# A nanobody against ferrous iron transport protein A

The target is ferrous iron transport protein A from Bacillota.

Target sequence: MKTIVKSLTGRRCLYDMQKKCCCRVVSIPDHPLLDSLGICSDAVITVENKYKFGGPVLLKIDTATVAIGKDIAEQILVEEVAV

Starting nanobody, numbered sequentially along the chain: QVQLVESGGGLVQAGGSLRLSCAASGSIFRFLLMGWYRQAPGKQRELVAVIFSNGGTEYADSVEGRSTISSDNAKNTVYLQLSSLKPEDTAVYYCNAFEEIGGYEIGSGEYWGQGTQVTVSS

Folding the sequences together gives this model.
């Protein structure tokens, strides 16, 4: 069923996504650096790693690895990319 | 420019202990995370332990219960205490850090040290 991936009801915060997940950014908070790092609406990003216990989320964006702290990652809405 | 310098490696008997140090140099450095990875010959690099700027820590299952990571922010240094060492712990240990950008909880300055050899003999 691909309807869930195409629906706005499938939105989740980035912090809750699983390792190795490919996601499309739905919205970001007002932050001076996110857009310049390629984290913007409709961007496709990969969760390369995440740490337990409130650690940052590591994202792959093109060829770069970017670490996003928990507080910010909780404010980024994403949806999982469907096959 | 930030440089990570590892020390404390060496040859140790099985059952022994080592304390690895990673000092970050530079005029201004704030880490989002710092930690240790290791790579044995012919294997992929694996996480050993990491400490976050919020004080949280994470350990690989293979070293949990016999390792402790800590930080000394006044010296920009992170320590990894390894005890009950096994031959399987033989590897090059690399310090890794993400520098926090401007206090924004974002790290895009990834740094790696050159590595320190740990050899555990039986």
């Amino acid at each position: 069923m691909k309807t869930i991936v195409k629906s706005l009801t499938g939105r989740r915060c980035l912090y809750d996504m699983q390792k190795k997940c490919c996601c499309r950014v739905v919205s970001i908070p007002d932050h001076p650096l996110l857009d310049s790092l390629g984290i913007c609406s409709d961007a496709v990003i990969t969760v390369e790693n995440k740490y337990k216990f409130g650690g940052p989320v590591l994202l792959k964006i093109d060829t770069a690895t970017v670490a996003i702290g928990k507080d910010i990652a909780e404010q980024i809405l994403v949806e999982e990319v469907a096959v | 420019q930030v440089q990570l310098v590892e020390s404390g490696g060496g040859l140790v008997q099985a059952g022994g202990s080592l304390r690895l140090s990673c000092a970050a140099s530079g005029s201004i450095f704030r880490f989002l995370l710092m930690g240790w990875y290791r790579q044995a010959p012919g294997k992929q690099r694996e996480l050993v332990a990491v400490i976050f700027s919020n004080g949280g820590t994470e350990y690989a299952d293979s070293v949990e219960g016999r390792s402790t990571i800590s930080s000394d922010n006044a010296k920009n240094t992170v320590y990894l205490q390894l005890s009950s060492l096994k031959p399987e712990d033989t590897a090059v240990y690399y310090c890794n850090a993400f520098e926090e950008i401007g206090g924004y909880e974002i790290g895009s300055g990834e740094y790696w040290g050159q590595g320190t050899q740990v050899t555990v003999s039986s």

Nothing here was measured: all structures and effects on binding are computed predictions.

## The CDR2 edge and the CDR3 backbone

Trial 1 makes the swaps Thr57Asn/Glu100Arg in the nanobody. Thr57, in CDR2, only grazes target Phe53, and Glu100, in CDR3, has no lasting contact. The variant is predicted to bind more avidly than the starting design and becomes the incumbent. Neither new residue holds a steady contact, but binder Ile101 now reaches target Leu37, binder Ile106 leaves target His31 and Leu37, and binder Glu105 no longer sits near the like-charged target Asp71. The benefit may be indirect, through the shape or charge of CDR3.

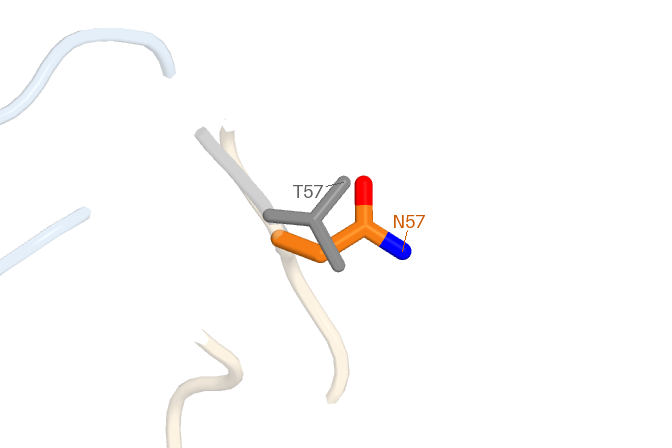
Thr57Asn, with the old side chain gray and the new one orange; target residues, blue in these close-ups, are too distant to appear. These views use one predicted model apiece and draw its polar contacts as dashes; only those that persist from model to model count as bonds in the text.

Trial 2 tries Asn54His/Tyr59Trp/Gly107Leu. In CDR2, Asn54 hydrogen-bonds to the backbone of target Gly54 and Tyr59 brushes target Lys52; in CDR3, Gly107 makes a backbone-to-backbone hydrogen bond with target Ala67. The predicted call is far worse than the incumbent. The binder cannot be placed reliably. A leucine might crowd the backbone pairing, though any of the swaps could be responsible.

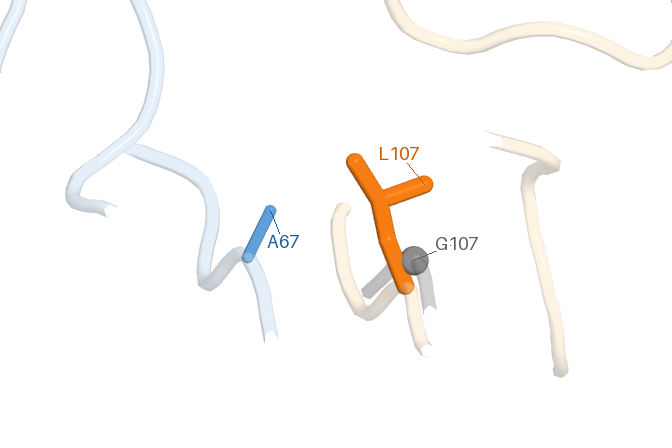
Gly107Leu beside target Ala67.

Trial 3 is Glu58Tyr/Tyr104His/Gly107Met. Glu58 lies against target Tyr51 and Lys52 and hydrogen-bonds to the Lys52 backbone, Tyr104 covers target His31, Pro32 and Leu33, and Gly107 pairs with target Ala67. In the model, this behaves as a severely compromised binder. No dependable pose emerges, perhaps because separate anchors are disturbed at once.

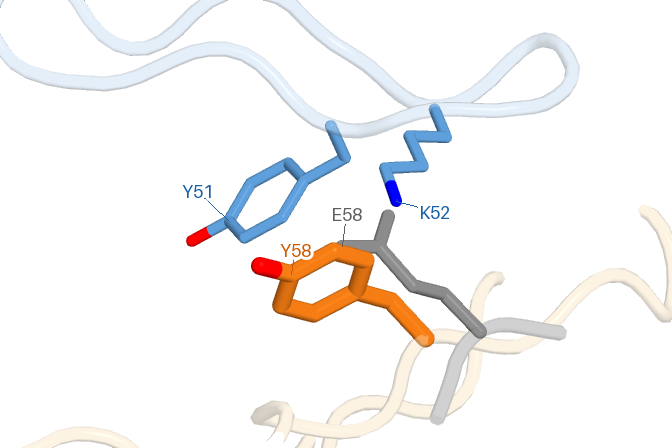
Glu58Tyr with target Tyr51 and Lys52.

## The target's strands and its Lys52 loop

Trial 4 combines Glu58Asp/Phe98Leu, shortening the acid beside target Tyr51 and Lys52 and replacing a CDR3 ring that rests on target Leu58, Thr65 and Ala67. Binding is expected to be looser than the incumbent's. Asp58 keeps its neighbors but loses the backbone hydrogen bond, and Leu98 retains only Thr65. Binder Leu33 also leaves target Tyr51 and Pro56, and the framework's Tyr37 loses its hydrogen bond to Tyr51, suggesting that this whole side sits less snugly.

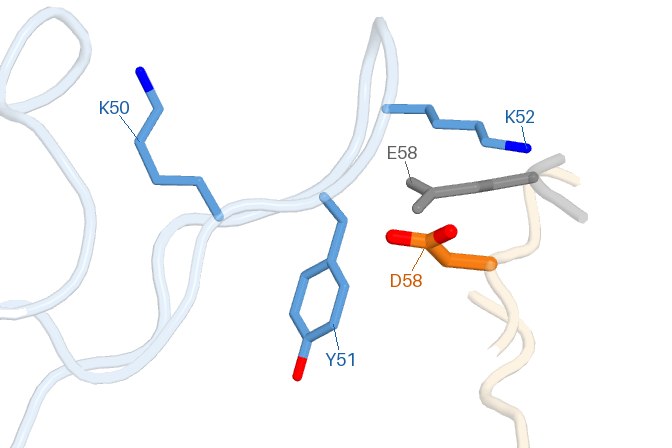
Glu58Asp with target Lys50, Tyr51 and Lys52.

Trial 5 pairs Phe98Leu/Ile101Leu. Phe98 covers the same strand residues, and Ile101 touches Leu33 and Leu37 on the target's helix. The variant is predicted to bind less avidly than the incumbent. Leu101 preserves the helix contacts and binder Ile106 regains target His31, but Leu98 merely skims target Leu58 and Ala67. Thinner coverage of the strands is a plausible cost in this setting.

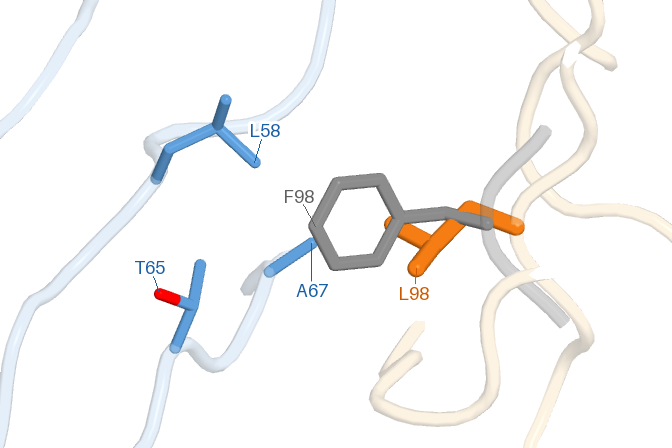
Phe98Leu with target Leu58, Thr65 and Ala67.

Trial 6, Phe98Leu/Gly107Leu, changes both the ring over target Leu58, Thr65 and Ala67 and the glycine bonded to Ala67. The computed verdict is far worse. The complex has no trustworthy arrangement. Since Leu98 still docked in the previous two trials, suspicion falls on position 107, where the close approach of the backbones may leave little room for a side chain.

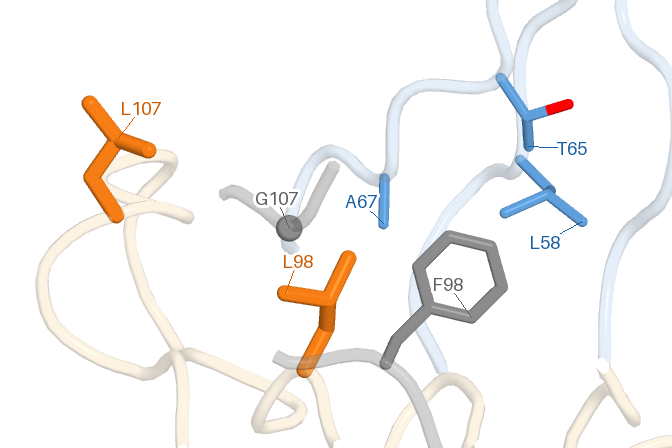
Phe98Leu/Gly107Leu with target Leu58, Thr65 and Ala67.

Trial 7 introduces Glu58Arg/Tyr104Gln, replacing the acid at target Tyr51 and Lys52 and the ring over target His31, Pro32 and Leu33. The modelled variant is a much poorer binder than the incumbent. Its position is unresolved even with Gly107 intact. Arginine could repel Lys52, and glutamine lacks a flat face to lay over the proline; either might matter.

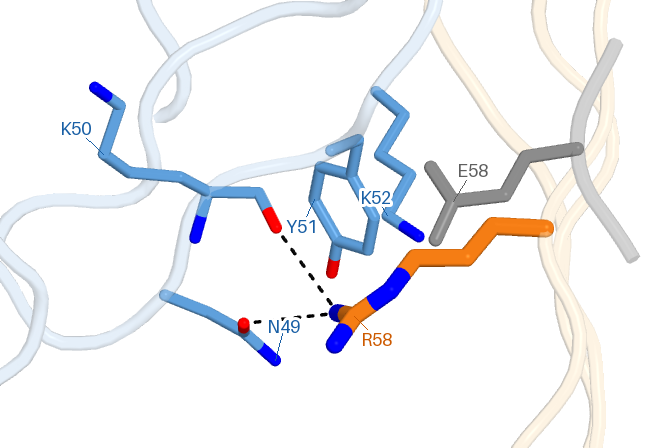
Glu58Arg with target Asn49, Lys50, Tyr51 and Lys52.

Trial 8 tests Ile106Val/Gly107His. Ile106 nestles among target Leu33, Ile68 and Ile72, next to the bond between Gly107 and target Ala67. Predicted binding is far looser. With no reliable pose to inspect, we can only infer that valine underfills the hydrophobic patch, that histidine obstructs the pairing, or both.

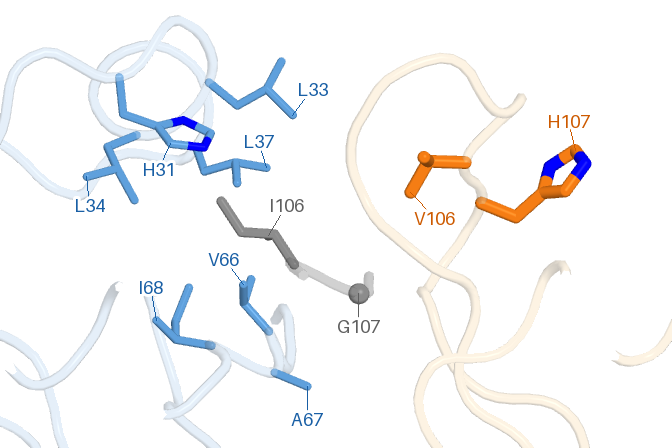
Ile106Val/Gly107His overlaid on the incumbent's pose, with target residues including Leu33, Leu37, Ala67 and Ile68.

## CDR1 and the residues around target Pro56

Trial 9 brings together Leu32Tyr/Glu58Asp/Ile101Leu. Leu32, in CDR1, touches target Pro56 and Ala67; Glu58 holds target Tyr51 and Lys52; Ile101 meets target Leu33 and Leu37. This variant is predicted to bind more avidly, and all three swaps enter the incumbent.

Tyr32 and Leu101 keep their predecessors' partners. Asp58 retains the backbone hydrogen bond this time and adds a salt bridge to Lys52, as does binder Glu64. Binder Ile106 regains target Leu37, while binder Leu33 loses target Pro56 and binder Phe98 loses target Ala67. Better charge pairing and a ring against proline are both plausible gains. Asp58 and Leu101 each appeared earlier in a losing variant with Leu98, so their value may depend on context.

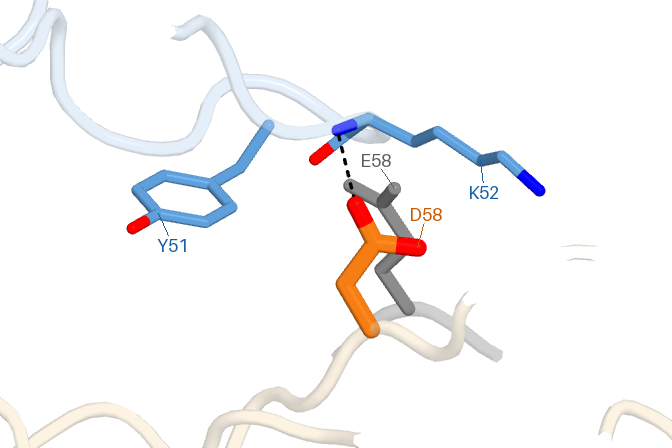
Glu58Asp with target Tyr51 and Lys52.

Trial 10 is Asp58Glu/Phe98His. Asp58 is salt-bridged to target Lys52, and Phe98 now rests on target Leu58 and Thr65. The prediction comes out far worse than the incumbent. His98 keeps those partners and Glu58 keeps the backbone bond, but the salt bridges from binder positions 58 and 64 vanish, as does binder Phe52's contact with target Gly55. Lost charge pairing and a polar ring against leucine could both contribute.

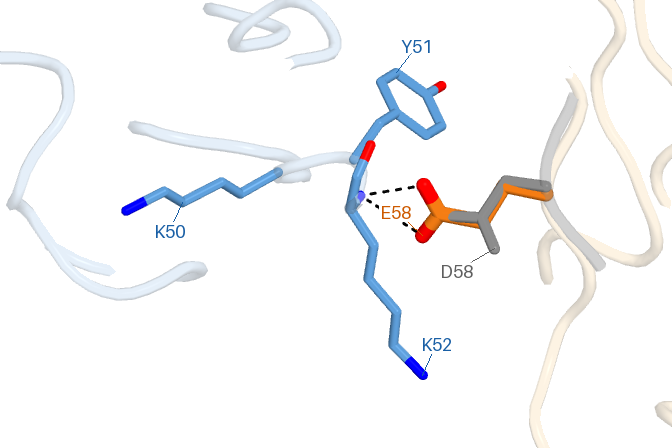
Asp58Glu with target Lys50, Tyr51 and Lys52.

Trial 11 makes Asn57Ser/Phe98Asn. Asn57 is only in glancing contact with target Phe53, whereas Phe98 sits on target Leu58 and Thr65. The result is modelled as a badly compromised binder. It finds no convincing pose. Position 57 contributes so little contact that the likelier cause is a small polar amide facing the hydrophobic Leu58.

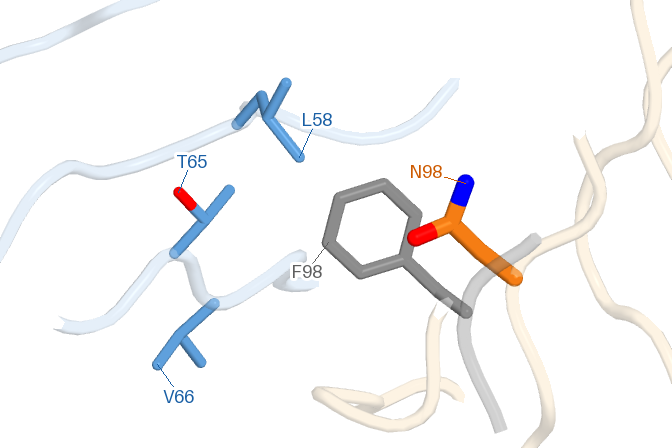
Phe98Asn with target Leu58, Thr65 and Val66.

Trial 12 tries Phe52Tyr/Asp58Asn. Phe52, in CDR2, lies across target Tyr51, Gly55 and Pro56, and Asp58 engages target Tyr51 and Lys52. Binding is expected to be looser than the incumbent's. Tyr52 keeps the same contacts and Asn58 keeps the backbone bond, but a neutral amide cannot form the salt bridge. That is the visible loss, although the added hydroxyl may carry its own cost.

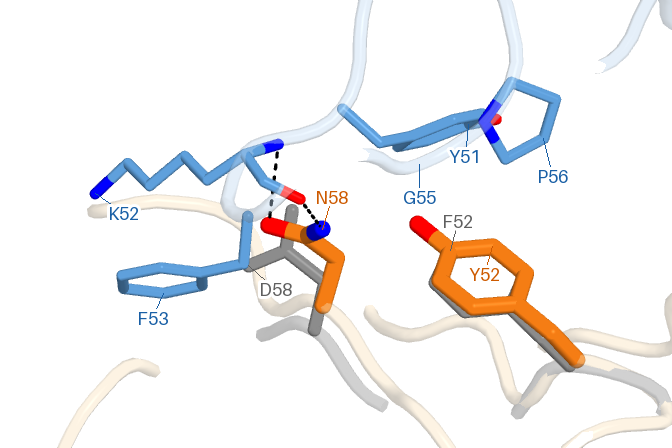
Phe52Tyr/Asp58Asn along the target loop from Tyr51 to Pro56.

Trial 13, Asp58Trp/Gly107Phe, puts large rings in place of the acid bonded to target Lys52 and the glycine bonded to target Ala67. The variant is predicted to bind far less avidly. No credible docking remains. Both sites depend on a close approach to the target's backbone, which such bulk probably prevents.

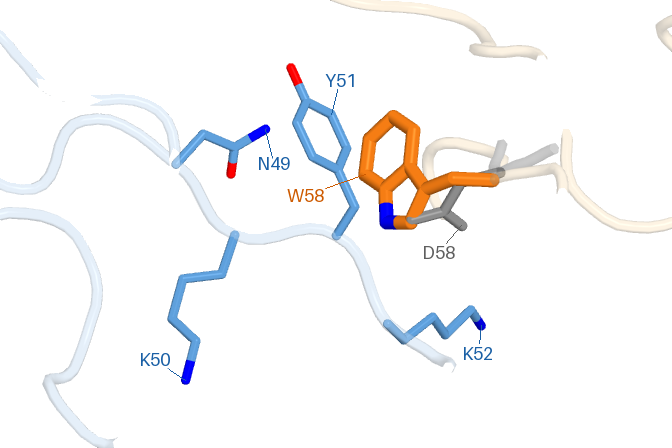
Asp58Trp with target Asn49, Lys50, Tyr51 and Lys52.

## CDR3 across the strands and helix

Trial 14 combines Asn57Thr/Phe98Leu/Gly107Ala. Asn57 brushes target Phe53, Phe98 covers target Leu58 and Thr65, and Gly107 pairs with target Ala67. The computed call is worse than the incumbent. Ala107 preserves the backbone bond, so a methyl group can evidently fit. However, Thr57 has no steady partner, Leu98 shifts to Ala67, and binder Leu33, Phe52 and Ile106 lose target Tyr51, Gly55 and Leu37, respectively. Such scattered losses suggest a small change in seating.

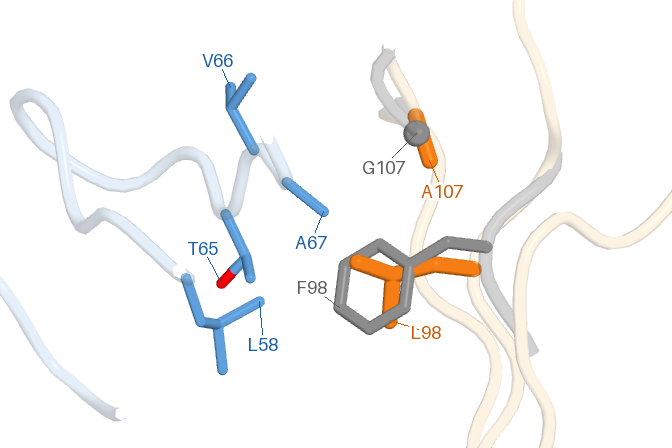
Phe98Leu/Gly107Ala with target Leu58, Thr65, Val66 and Ala67.

Trial 15 makes the conservative swaps Val50Ile/Tyr104Phe. Val50 touches target Tyr51, and Tyr104 covers target His31, Pro32 and Leu33. In the prediction, the variant behaves as a weaker binder. Both new residues keep those contacts, but Tyr51 loses its contact with binder Leu33 and its hydrogen bond to binder Tyr37. The larger isoleucine may nudge Tyr51 aside, though a role for the missing hydroxyl at 104 cannot be excluded.

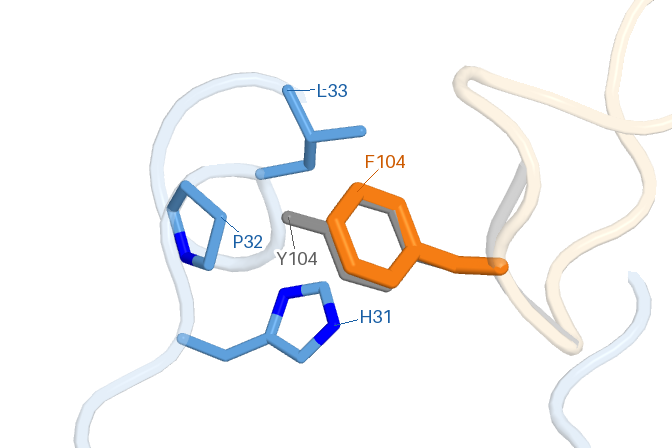
Tyr104Phe with target His31, Pro32 and Leu33.

Trial 16 is Phe98Ser/Gly107Leu/Glu110His. All three face the target's strands: Phe98 at Leu58 and Thr65, Gly107 at Ala67, and Glu110 lightly at Thr65. Binding is predicted to be much looser than the incumbent's. The binder's placement becomes uncertain. Serine gives up hydrophobic cover while leucine probably crowds the backbone, leaving the effect of His110 unknown.

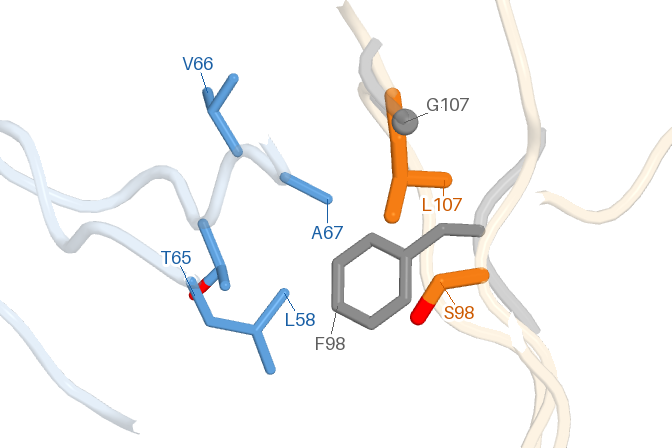
Phe98Ser/Gly107Leu with target Leu58, Thr65, Val66 and Ala67.

Trial 17 tests Tyr104Met/Gly107Val, replacing the ring over target His31, Pro32 and Leu33 and the glycine paired with target Ala67. The predicted call is far worse. Again the pose cannot be trusted. Methionine is hydrophobic but offers no flat face, and valine branches right beside a backbone that seems to need clearance.

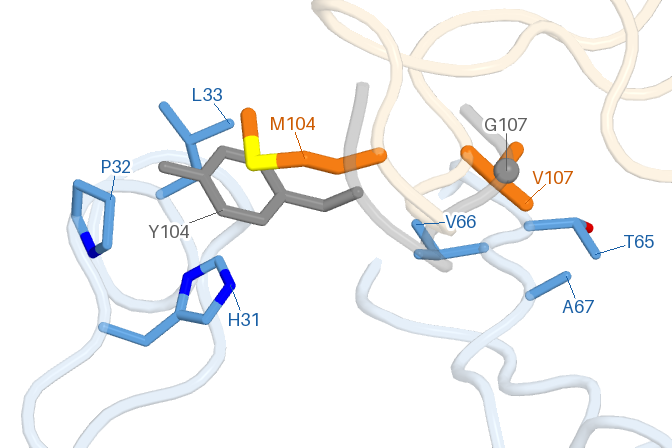
Tyr104Met/Gly107Val overlaid on the incumbent's pose, with target His31 to Leu33 and Thr65 to Ala67.

## The central hydrophobic contacts and their flanks

Trial 18 pairs Phe52Leu/Phe98Leu. Phe52 spans target Tyr51, Gly55 and Pro56, and Phe98 rests on target Leu58 and Thr65. The variant is modelled as an improved binder and becomes the incumbent. Leu52 keeps only Pro56, Leu98 keeps only Thr65, and binder Tyr37 loses its hydrogen bond to Tyr51, so the contacts do not explain the gain. Every earlier Leu98 variant fared worse, and all had Phe52. The two smaller side chains may settle better together, but neither was tested alone.

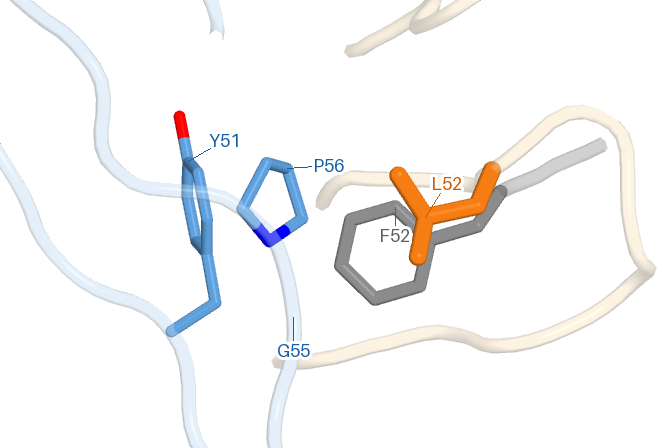
Phe52Leu with target Tyr51, Gly55 and Pro56.

Trial 19 tries Tyr32Ser/Asp58Val. Tyr32 leans on target Pro56 and Ala67, while Asp58 lies against target Tyr51 and Lys52 and bonds to the Lys52 backbone. Expected binding is far looser than the incumbent's. No well-defined complex results. Serine is probably too small to cover the proline, and valine's side chain can neither hydrogen-bond nor complement the lysine's charge.

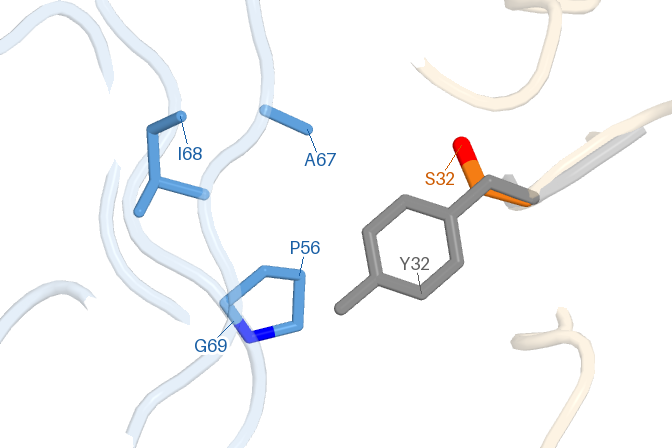
Tyr32Ser overlaid on the incumbent's pose, with target Pro56, Ala67, Ile68 and Gly69.

## What the target asks of a binder

The best design overall is the trial 18 variant, carrying Leu32Tyr/Phe52Leu/Thr57Asn/Glu58Asp/Phe98Leu/Glu100Arg/Ile101Leu. It is predicted to bind far better than the starting nanobody, with moderate confidence in the modelled interface.

Final sequence: QVQLVESGGGLVQAGGSLRLSCAASGSIFRFYLMGWYRQAPGKQRELVAVILSNGGNDYADSVEGRSTISSDNAKNTVYLQLSSLKPEDTAVYYCNALERLGGYEIGSGEYWGQGTQVTVSS

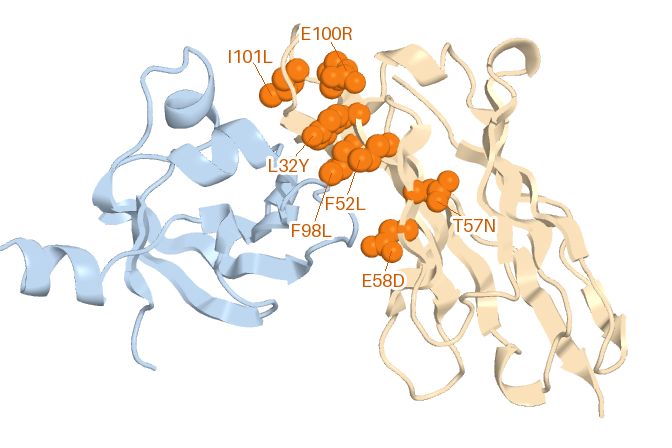
The final complex, with the target pale blue, the binder pale orange and side chains that differ from the start as orange spheres.

The predictions favor a CDR3 that pairs backbone to backbone with the target, binder Gly107 with Ala67 and binder Glu105 with Gly69. Glycine is the safest choice at 107: alanine kept the bond in a poorer variant, and every variant with anything larger lost its pose. Nearby, they favor aliphatic binder residues, Leu101 against target Leu33 and Leu37 and Ile106 against target Leu37, Ile68 and Ile72, with binder Tyr104 over target His31, Pro32 and Leu33.

Around target Lys52, they favor acidic side chains. In the final model, binder Asp58 hydrogen-bonds to its backbone, and the backbone of binder Tyr59 also bonds to this lysine, while the framework's Asp61 and Glu64 supply the salt bridges. Variants with a bulky, basic or nonpolar residue at binder position 58 fared badly.

Between these regions, they favor hydrophobic cover of well-matched size: binder Leu33 and Val50 at target Tyr51, binder Tyr32 and Leu52 at target Pro56, and binder Leu98 at target Thr65, where binder Glu110 adds a hydrogen bond. Polar residues at 98 are best avoided, and leucine there succeeded only alongside Leu52. Because every trial changed several residues, these preferences are best carried forward as combinations.